Designing a minibinder for the recombinase XerC

How can a helical protein cover exposed aromatic rings while also satisfying the backbone groups and charged side chains around them? That is the problem posed by this site on the Tyr recombinase domain of XerC from Lactobacillus delbrueckii subsp. bulgaricus.

Target: KLPEFFYQDEVGQVIRSLNDGKPLTVRNRAIVALFYATGMRLSELTDLKIKQLDLENGMILVHGKGNKDRYVFFDQESKKYLEEYLQAARPSLLKNEPDTGAVFLNKLGRPISSRGIAKAVQQIFQKAGLTAGAHPHELRHSFATAMLNNGADLRSVQELLGHEDLSTTQIYTHVSMQHLTVEYR

Starting binder, 68 residues: NELIEKTEKLLKQLPPDNELGMTIINLIPMVAAATSEKEEKRNKKRLKVLEKQVEEEKKEIAKEEARQ

Folding the sequences together gives this model.
Amino acid sequence: KLPEFFYQDEVGQVIRSLNDGKPLTVRNRAIVALFYATGMRLSELTDLKIKQLDLENGMILVHGKGNKDRYVFFDQESKKYLEEYLQAARPSLLKNEPDTGAVFLNKLGRPISSRGIAKAVQQIFQKAGLTAGAHPHELRHSFATAMLNNGADLRSVQELLGHEDLSTTQIYTHVSMQHLTVEYR
Amino acid sequence: NELIEKTEKLLKQLPPDNELGMTIINLIPMVAAATSEKEEKRNKKRLKVLEKQVEEEKKEIAKEEARQ
């Protein structure tokens, strides 16, 4: 946990602050925690099915571009948030809707849309701005950097930041330095 | 740490910007942070899964290069 702790204490704190117990909040916390931990594309999170999950081993079999499957991994904290969603919030959201096996549901109990996923992640950026106090711009930059360092693709991060206007050059330069420091000694 | 070394060696078998490479990079901090026998066992399972996928990916890369 040292590398995760070293990069991401602020991001983790904001994720943990999503704690009002409401089903959509529990869902959004699981979405963002999983996105952050795995680096999955937003479209892959949108299409995620329960049968792809191996909760015991913290693994997801992701059906990627070009019908290429790959495993991604998540930590124990993300596992906890996902289990809380699956055990309590998801059944509450599903109600009388047919269960298609989609992990993430909207408020009507149907599979979440790509806009719904993006909105859930954008909520973290907005809350980071509100909770950061004096440094909302730096905290948003820190979220973007941490997401890229944990494997989120640049395009997904750019889509999230499209309304917040961080320059691609700043993001690219910062990520490249951290990748060289941590991953490629 | 033996698992970290194995994980890093596995990463080196792939070309840059490979999707499995990103997954291996993501695993390194989880292996480094492991403090219990249960966490180590989980990471050994994850590494075995990756080893099989890397071997499959190397075969696909070799097939594509031969077609070129």

All structures and binding effects here are computed rather than measured, and may be mistaken. Each step modifies the best design so far, called the reference. Substituted residues belong to the binder, and the partners they touch belong to the target.

1. Binder Arg42, in helix 3, rests against target Asn57 and hydrogen-bonds to Gln76. Should glutamine in its place be avoided? Not necessarily; it is predicted to be neutral, and the reference stays. In a shifted pose, glutamine keeps the Gln76 bond and adds one to the Glu56 backbone, so the charge seems dispensable.

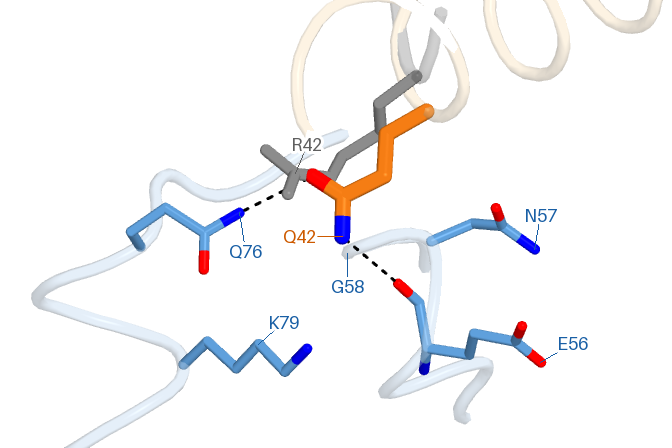
Glutamine (orange) in place of Arg42 (gray), with target Glu56, Asn57 and Gln76 (blue). Dashes in these pictures mark polar contacts in a single prediction; the description keeps to bonds found in a majority of the models.

2. Arg46 bonds to the backbone of target Asn57, Gly58 and Phe74 while lying against Met59 and Phe73. Would a variant with histidine in its place bind less well? Yes, according to the prediction. No reliable pose emerges, but histidine may lack the reach to span these partners.

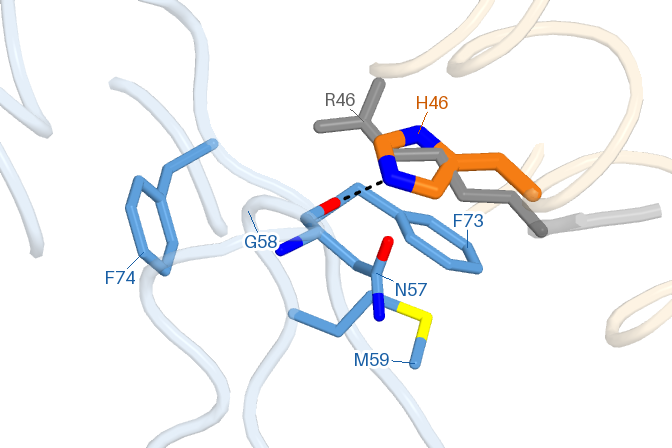
Histidine in place of Arg46, with target Asn57, Met59 and Phe73.

3. What does aspartate in place of Leu20, which only grazes target Arg70, do to binding? Nothing notable; predicted binding holds steady. The pose moves, but aspartate also only grazes Arg70, suggesting a peripheral position.

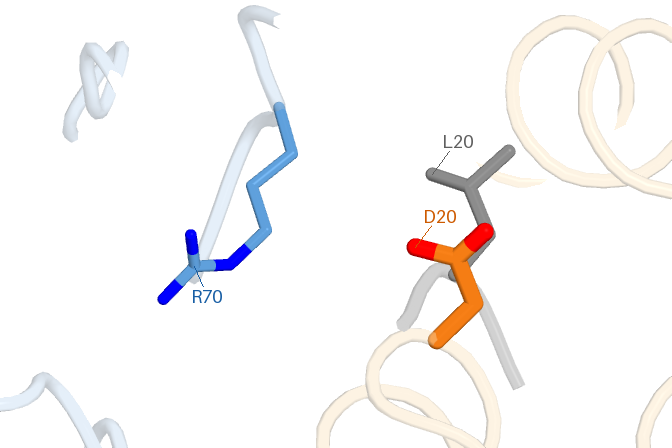
Aspartate in place of Leu20, with target Arg70.

4. Glu19 forms salt bridges with target Arg41 and Arg70, and Leu50 touches Phe73. Is binding tighter with glutamine in place of Glu19 and tryptophan in place of Leu50? No; it is predicted to be far weaker, with no dependable pose. Lost charge pairing, crowding at Phe73, or both could be responsible.

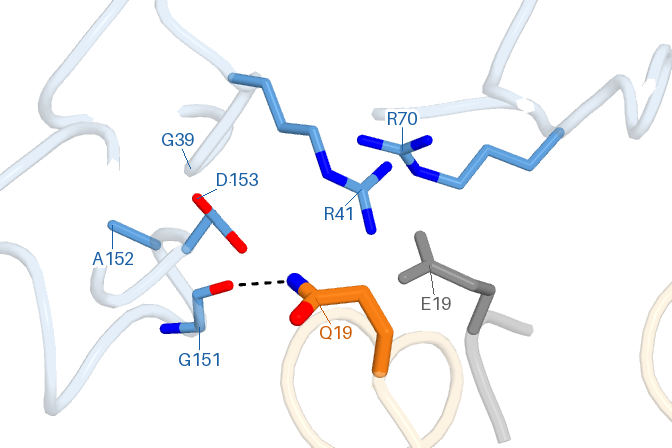
Glutamine in place of Glu19, with target Arg41 and Arg70.

5. Ile25 has no steady partner, Asn26 bonds to the target's Ala37 backbone, and Arg46 lies across Met59 and Phe73. Do histidine, tyrosine and isoleucine in their respective places improve binding? No, predicted binding is much worse. The pose is uncertain, though isoleucine's side chain cannot supply arginine's hydrogen bonds, which may contribute.

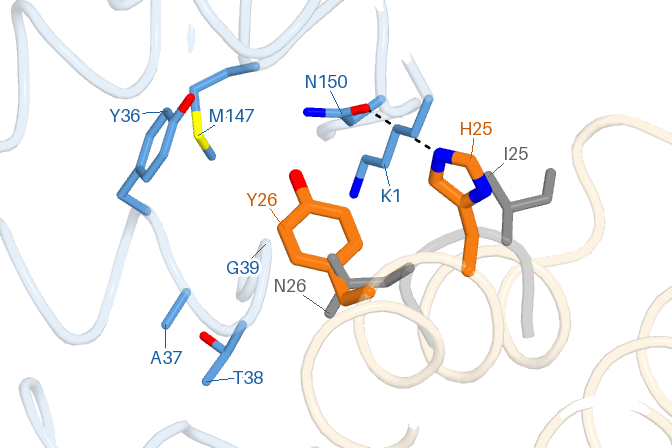
Tyrosine in place of Asn26 and histidine in place of Ile25, with target Tyr36, Ala37 and Asn150.

6. Met22 brushes target Gly151, Pro29 makes no lasting contact, and Arg46 bonds to the target backbone. Should glutamine, phenylalanine and histidine in their respective places be avoided? Yes, together they lower predicted binding. The pose is unresolved, and His46, unfavorable alone, could account for the drop.

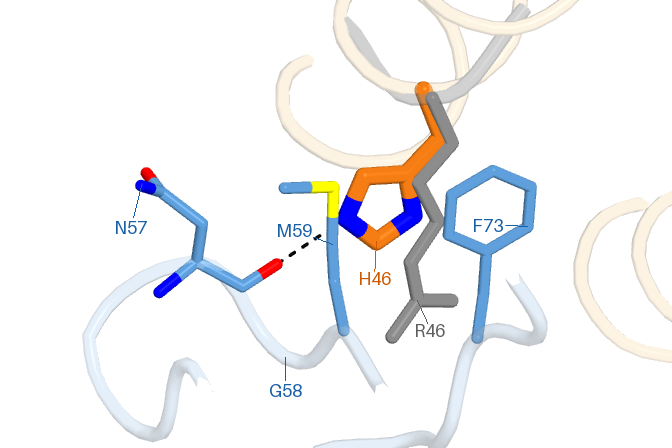
Histidine in place of Arg46, with the old binder overlaid on the new pose beside target Asn57, Met59 and Phe73.

7. Would a variant with lysine in place of Asn26, which bonds to the target's Ala37 backbone, bind less well? No, it is predicted to bind better, and becomes the reference. The pose adjusts, and lysine bonds to the backbone of Tyr36 and Asn150 while resting on Thr38. Its length probably lets it bridge carbonyls on separate target helices.

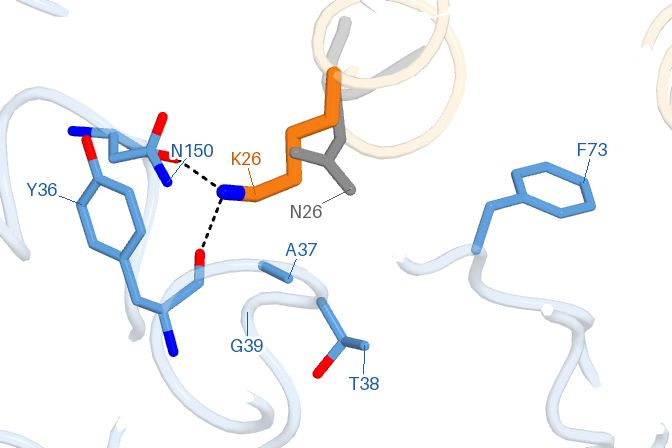
Lysine in place of Asn26, with target Tyr36, Thr38 and Asn150.

8. Lys26 and Arg46 bond to the target backbone, as does Gln53 at Asp69 and Tyr71. What do asparagine, histidine and methionine in their respective places do to binding? They greatly weaken it in the prediction. Asn26 misses Tyr36, His46 keeps a backbone bond only to Asn57, and Met53 touches Arg70, Tyr71 and Phe73 without hydrogen bonds. Binder Leu27 and Met30 slip off Phe73, which likely adds to the loss.

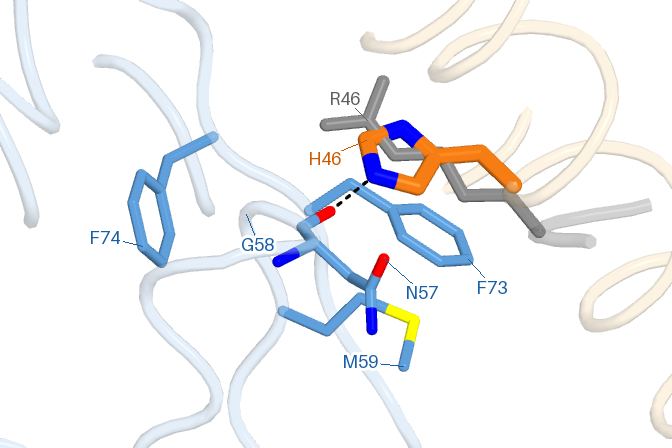
Histidine in place of Arg46, with target Asn57, Phe73 and Phe74.

9. Gly21 has no steady partner, Arg46 lies on target Met59 and Phe73, and Gln53 on Arg70 and Tyr71. Is binding tighter with tyrosine, lysine and methionine in their respective places? Yes, it is predicted to be, and all three carry forward. Lys46 touches Gly58, Met59 and Phe73 and keeps the Phe74 backbone bond. Met53 stays against Arg70 and Tyr71, while Tyr21 finds no regular contact. Closer packing nearby may help, but no single substitution can be credited.

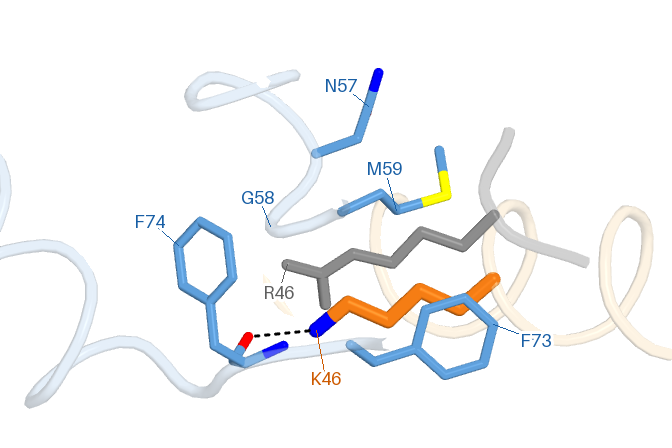
Lysine in place of Arg46, with target Gly58, Met59, Phe73 and Phe74.

10. Pro29 skims target Tyr184, Lys46 bonds to Phe74, and Met53 touches Arg70 and Tyr71. Do glutamate, arginine and glutamine in their respective places improve binding? No, the prediction is roughly neutral. Arg46 and Gln53 regain backbone bonds, perhaps offset by Glu29 approaching the target's similarly charged Glu183.

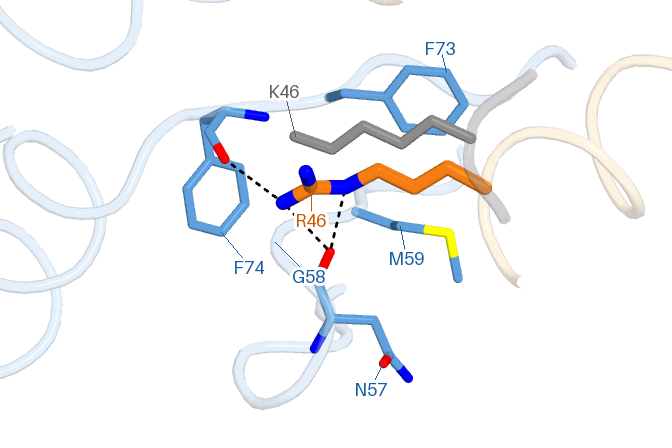
Arginine in place of Lys46, with target Asn57, Phe73 and Phe74.

11. Lys26 bonds to target Tyr36, Ala37 and Asn150, Arg42 to Gln76, and Lys46 to Phe74. Should asparagine, lysine and arginine in their respective places be avoided? Yes, predicted binding falls sharply. Asn26 hardly reaches its partners, Lys42 trades Gln76 for the Glu56 backbone, and Arg46 retains Phe74. Since arginine is tolerated in step 10, losing Lys26 is the likeliest cause.

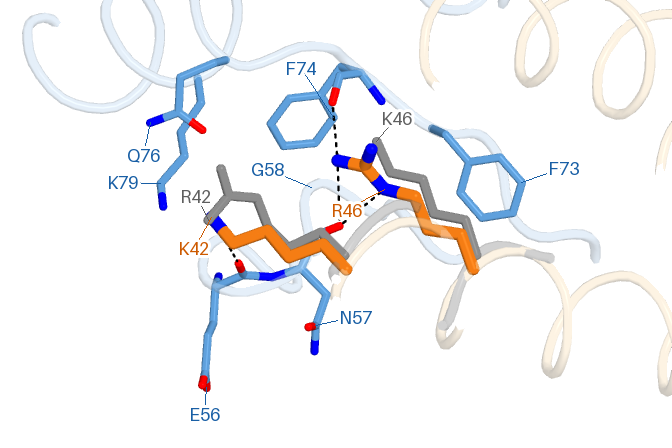
Arginine in place of Lys46 and lysine in place of Arg42, with target Glu56, Phe74 and Gln76.

12. Pro29 skims target Tyr184, and Ala34 has no steady partner. Would a variant with arginine in place of Pro29 and glycine in place of Ala34 bind less well? No, it is predicted to bind slightly better, and becomes the reference. Arg29 hydrogen-bonds to Asn150, a plausible benefit, although Gly34 could act indirectly through its loop.

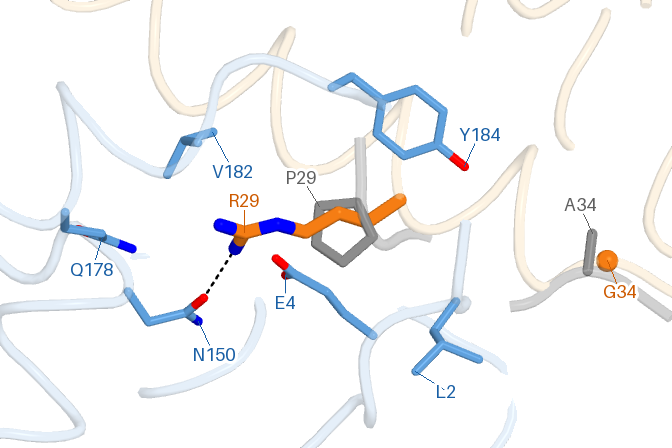
Arginine in place of Pro29 and glycine in place of Ala34, with target Asn150 and Tyr184.

13. Arg42 and Lys45 touch target Asn57, while Lys46 bonds to Phe74. What do leucine, phenylalanine and tryptophan in their respective places do to binding? They severely weaken it in the prediction, leaving no trustworthy pose. These hydrophobic groups probably suit the polar edge poorly, and tryptophan may be too bulky.

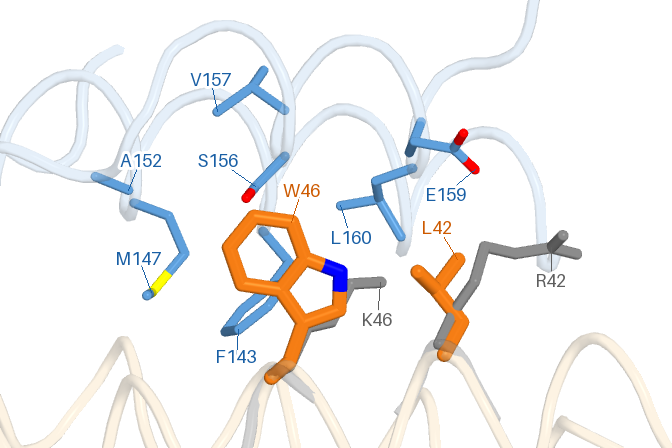
Tryptophan in place of Lys46 and leucine in place of Arg42, with the old binder overlaid on the new pose beside target Phe143, Met147 and Leu160.

14. Met30 nestles against target Phe73, Phe74 and Asp75. Is binding tighter with lysine in its place? No; it is predicted to be far weaker. Lysine forms a salt bridge with Asp75 but leaves both phenylalanines, and binder Leu27 loses Phe73 as the pose moves. The charge pair apparently cannot repay the lost hydrophobic contact.

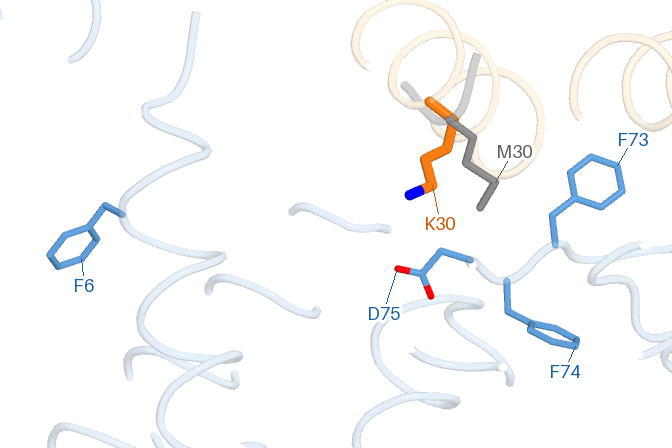
Lysine in place of Met30, with target Phe73, Phe74 and Asp75.

15. Does methionine in place of Ile28, which leans on target Tyr184, improve binding? No, the computed effect is about neutral. Methionine touches the same tyrosine, so either hydrophobic side chain seems to serve.

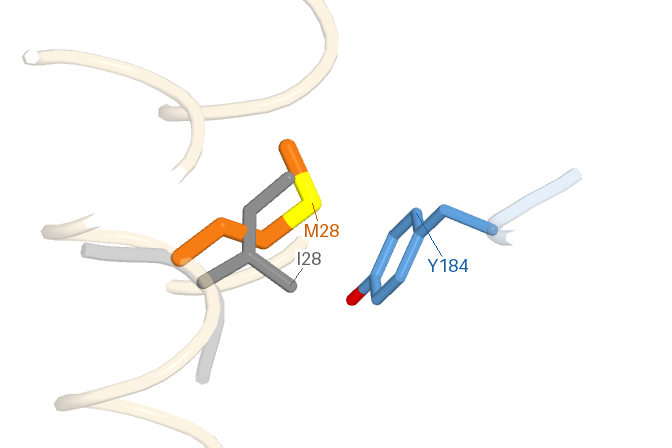
Methionine in place of Ile28, with target Tyr184.

16. Lys45 touches target Asn57, and Lys46 bonds to Phe74. Should leucine in place of Lys45 with histidine in place of Lys46 be avoided? Yes, modelled binding drops. Leucine keeps Asn57, but histidine exchanges the Phe74 backbone bond for bonds to Asn57 and Gly58, and binder Lys26 loses its Ala37 bond. Step 2 points to histidine as the likely cause.

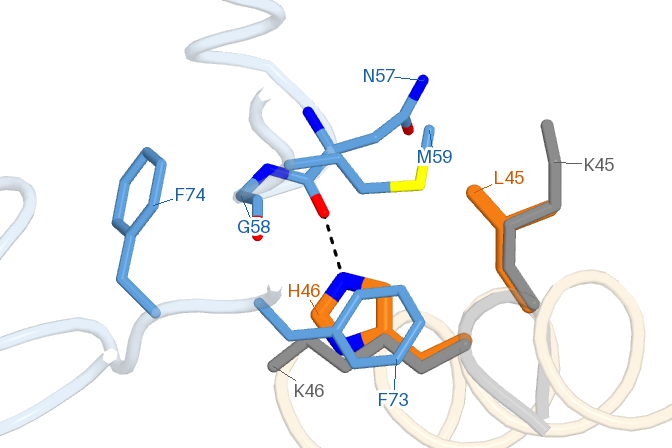
Histidine in place of Lys46 and leucine in place of Lys45, with target Asn57, Gly58 and Phe74.

17. Glu19 pairs with target Arg41 and Arg70, while Ala32 and Ala33 lack steady partners. Would a variant with glutamine, tryptophan and leucine in their respective places bind less well? Yes, that is the prediction. Trp32 reaches Leu2, and Leu33 reaches Pro3 and Phe6, but Gln19 loses the salt bridges, which probably outweighs the added packing.

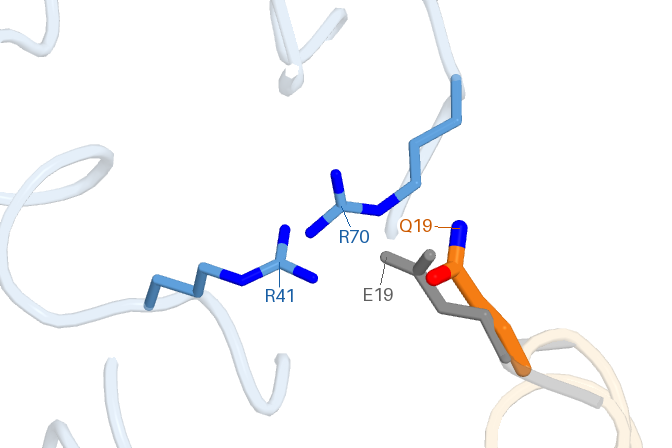
Glutamine in place of Glu19, with target Arg41 and Arg70.

18. Lys45 meets target Asn57, and Lys46 spans Gly58, Met59, Phe73 and Phe74. What do asparagine and histidine in their respective places do to binding? They weaken predicted binding. In an altered pose, Asn45 scarcely meets Asn57, and His46 again lacks the Phe74 bond, suggesting that this bond matters.

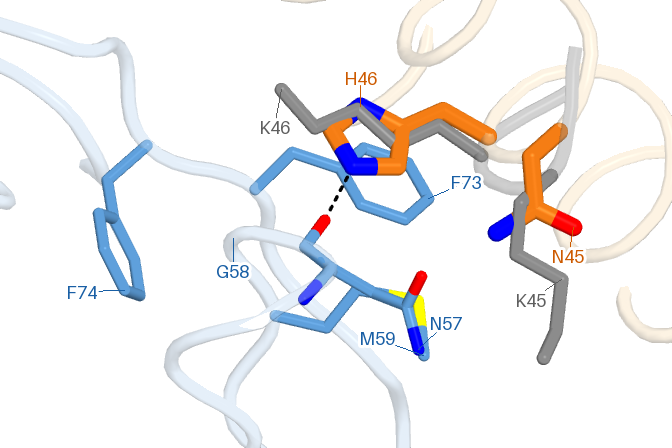
Histidine in place of Lys46 and asparagine in place of Lys45, with target Asn57, Phe73 and Phe74.

The best design overall comes from step 12 and carries Tyr21, Lys26, Arg29, Gly34, Lys46 and Met53. It is predicted to bind far better than the start, with moderate confidence in the modelled interface.

Final binder: NELIEKTEKLLKQLPPDNELYMTIIKLIRMVAAGTSEKEEKRNKKKLKVLEKMVEEEKKEIAKEEARQ

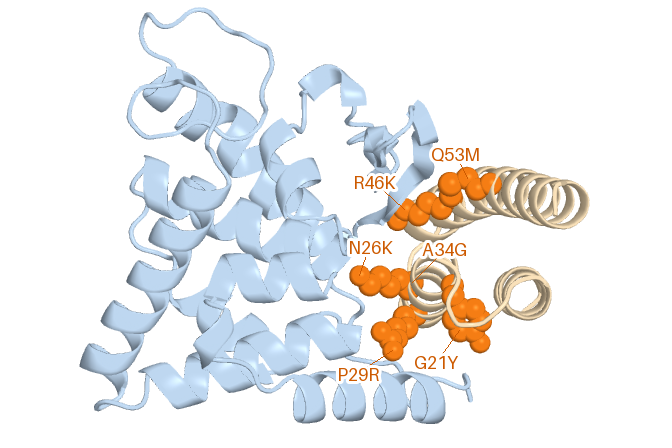
The final complex, with the target pale blue, the binder pale orange and the changed side chains as orange spheres.

The predictions favor a hydrophobic center over target Phe73, supplied by binder Thr23, Leu27, Met30 and Leu50, with Val49 and Met53 extending it over target Tyr71. Around that center, they favor long, flexible donors that reach the target backbone: lysine at binder position 26 for Tyr36, Ala37 and Asn150, and lysine or arginine at 46 for Phe74. Less directly, they support keeping binder Glu19 opposite target Arg41 and Arg70, and perhaps Arg29 beside Asn150.

Binder positions 20, 28 and 42 each tolerate the single substitution tried. The predictions disfavor histidine at 46, a return to asparagine at 26, and lysine at 30, even with a salt bridge available. They also disfavor the combinations that neutralize Glu19 or make positions 42, 45 and 46 hydrophobic together.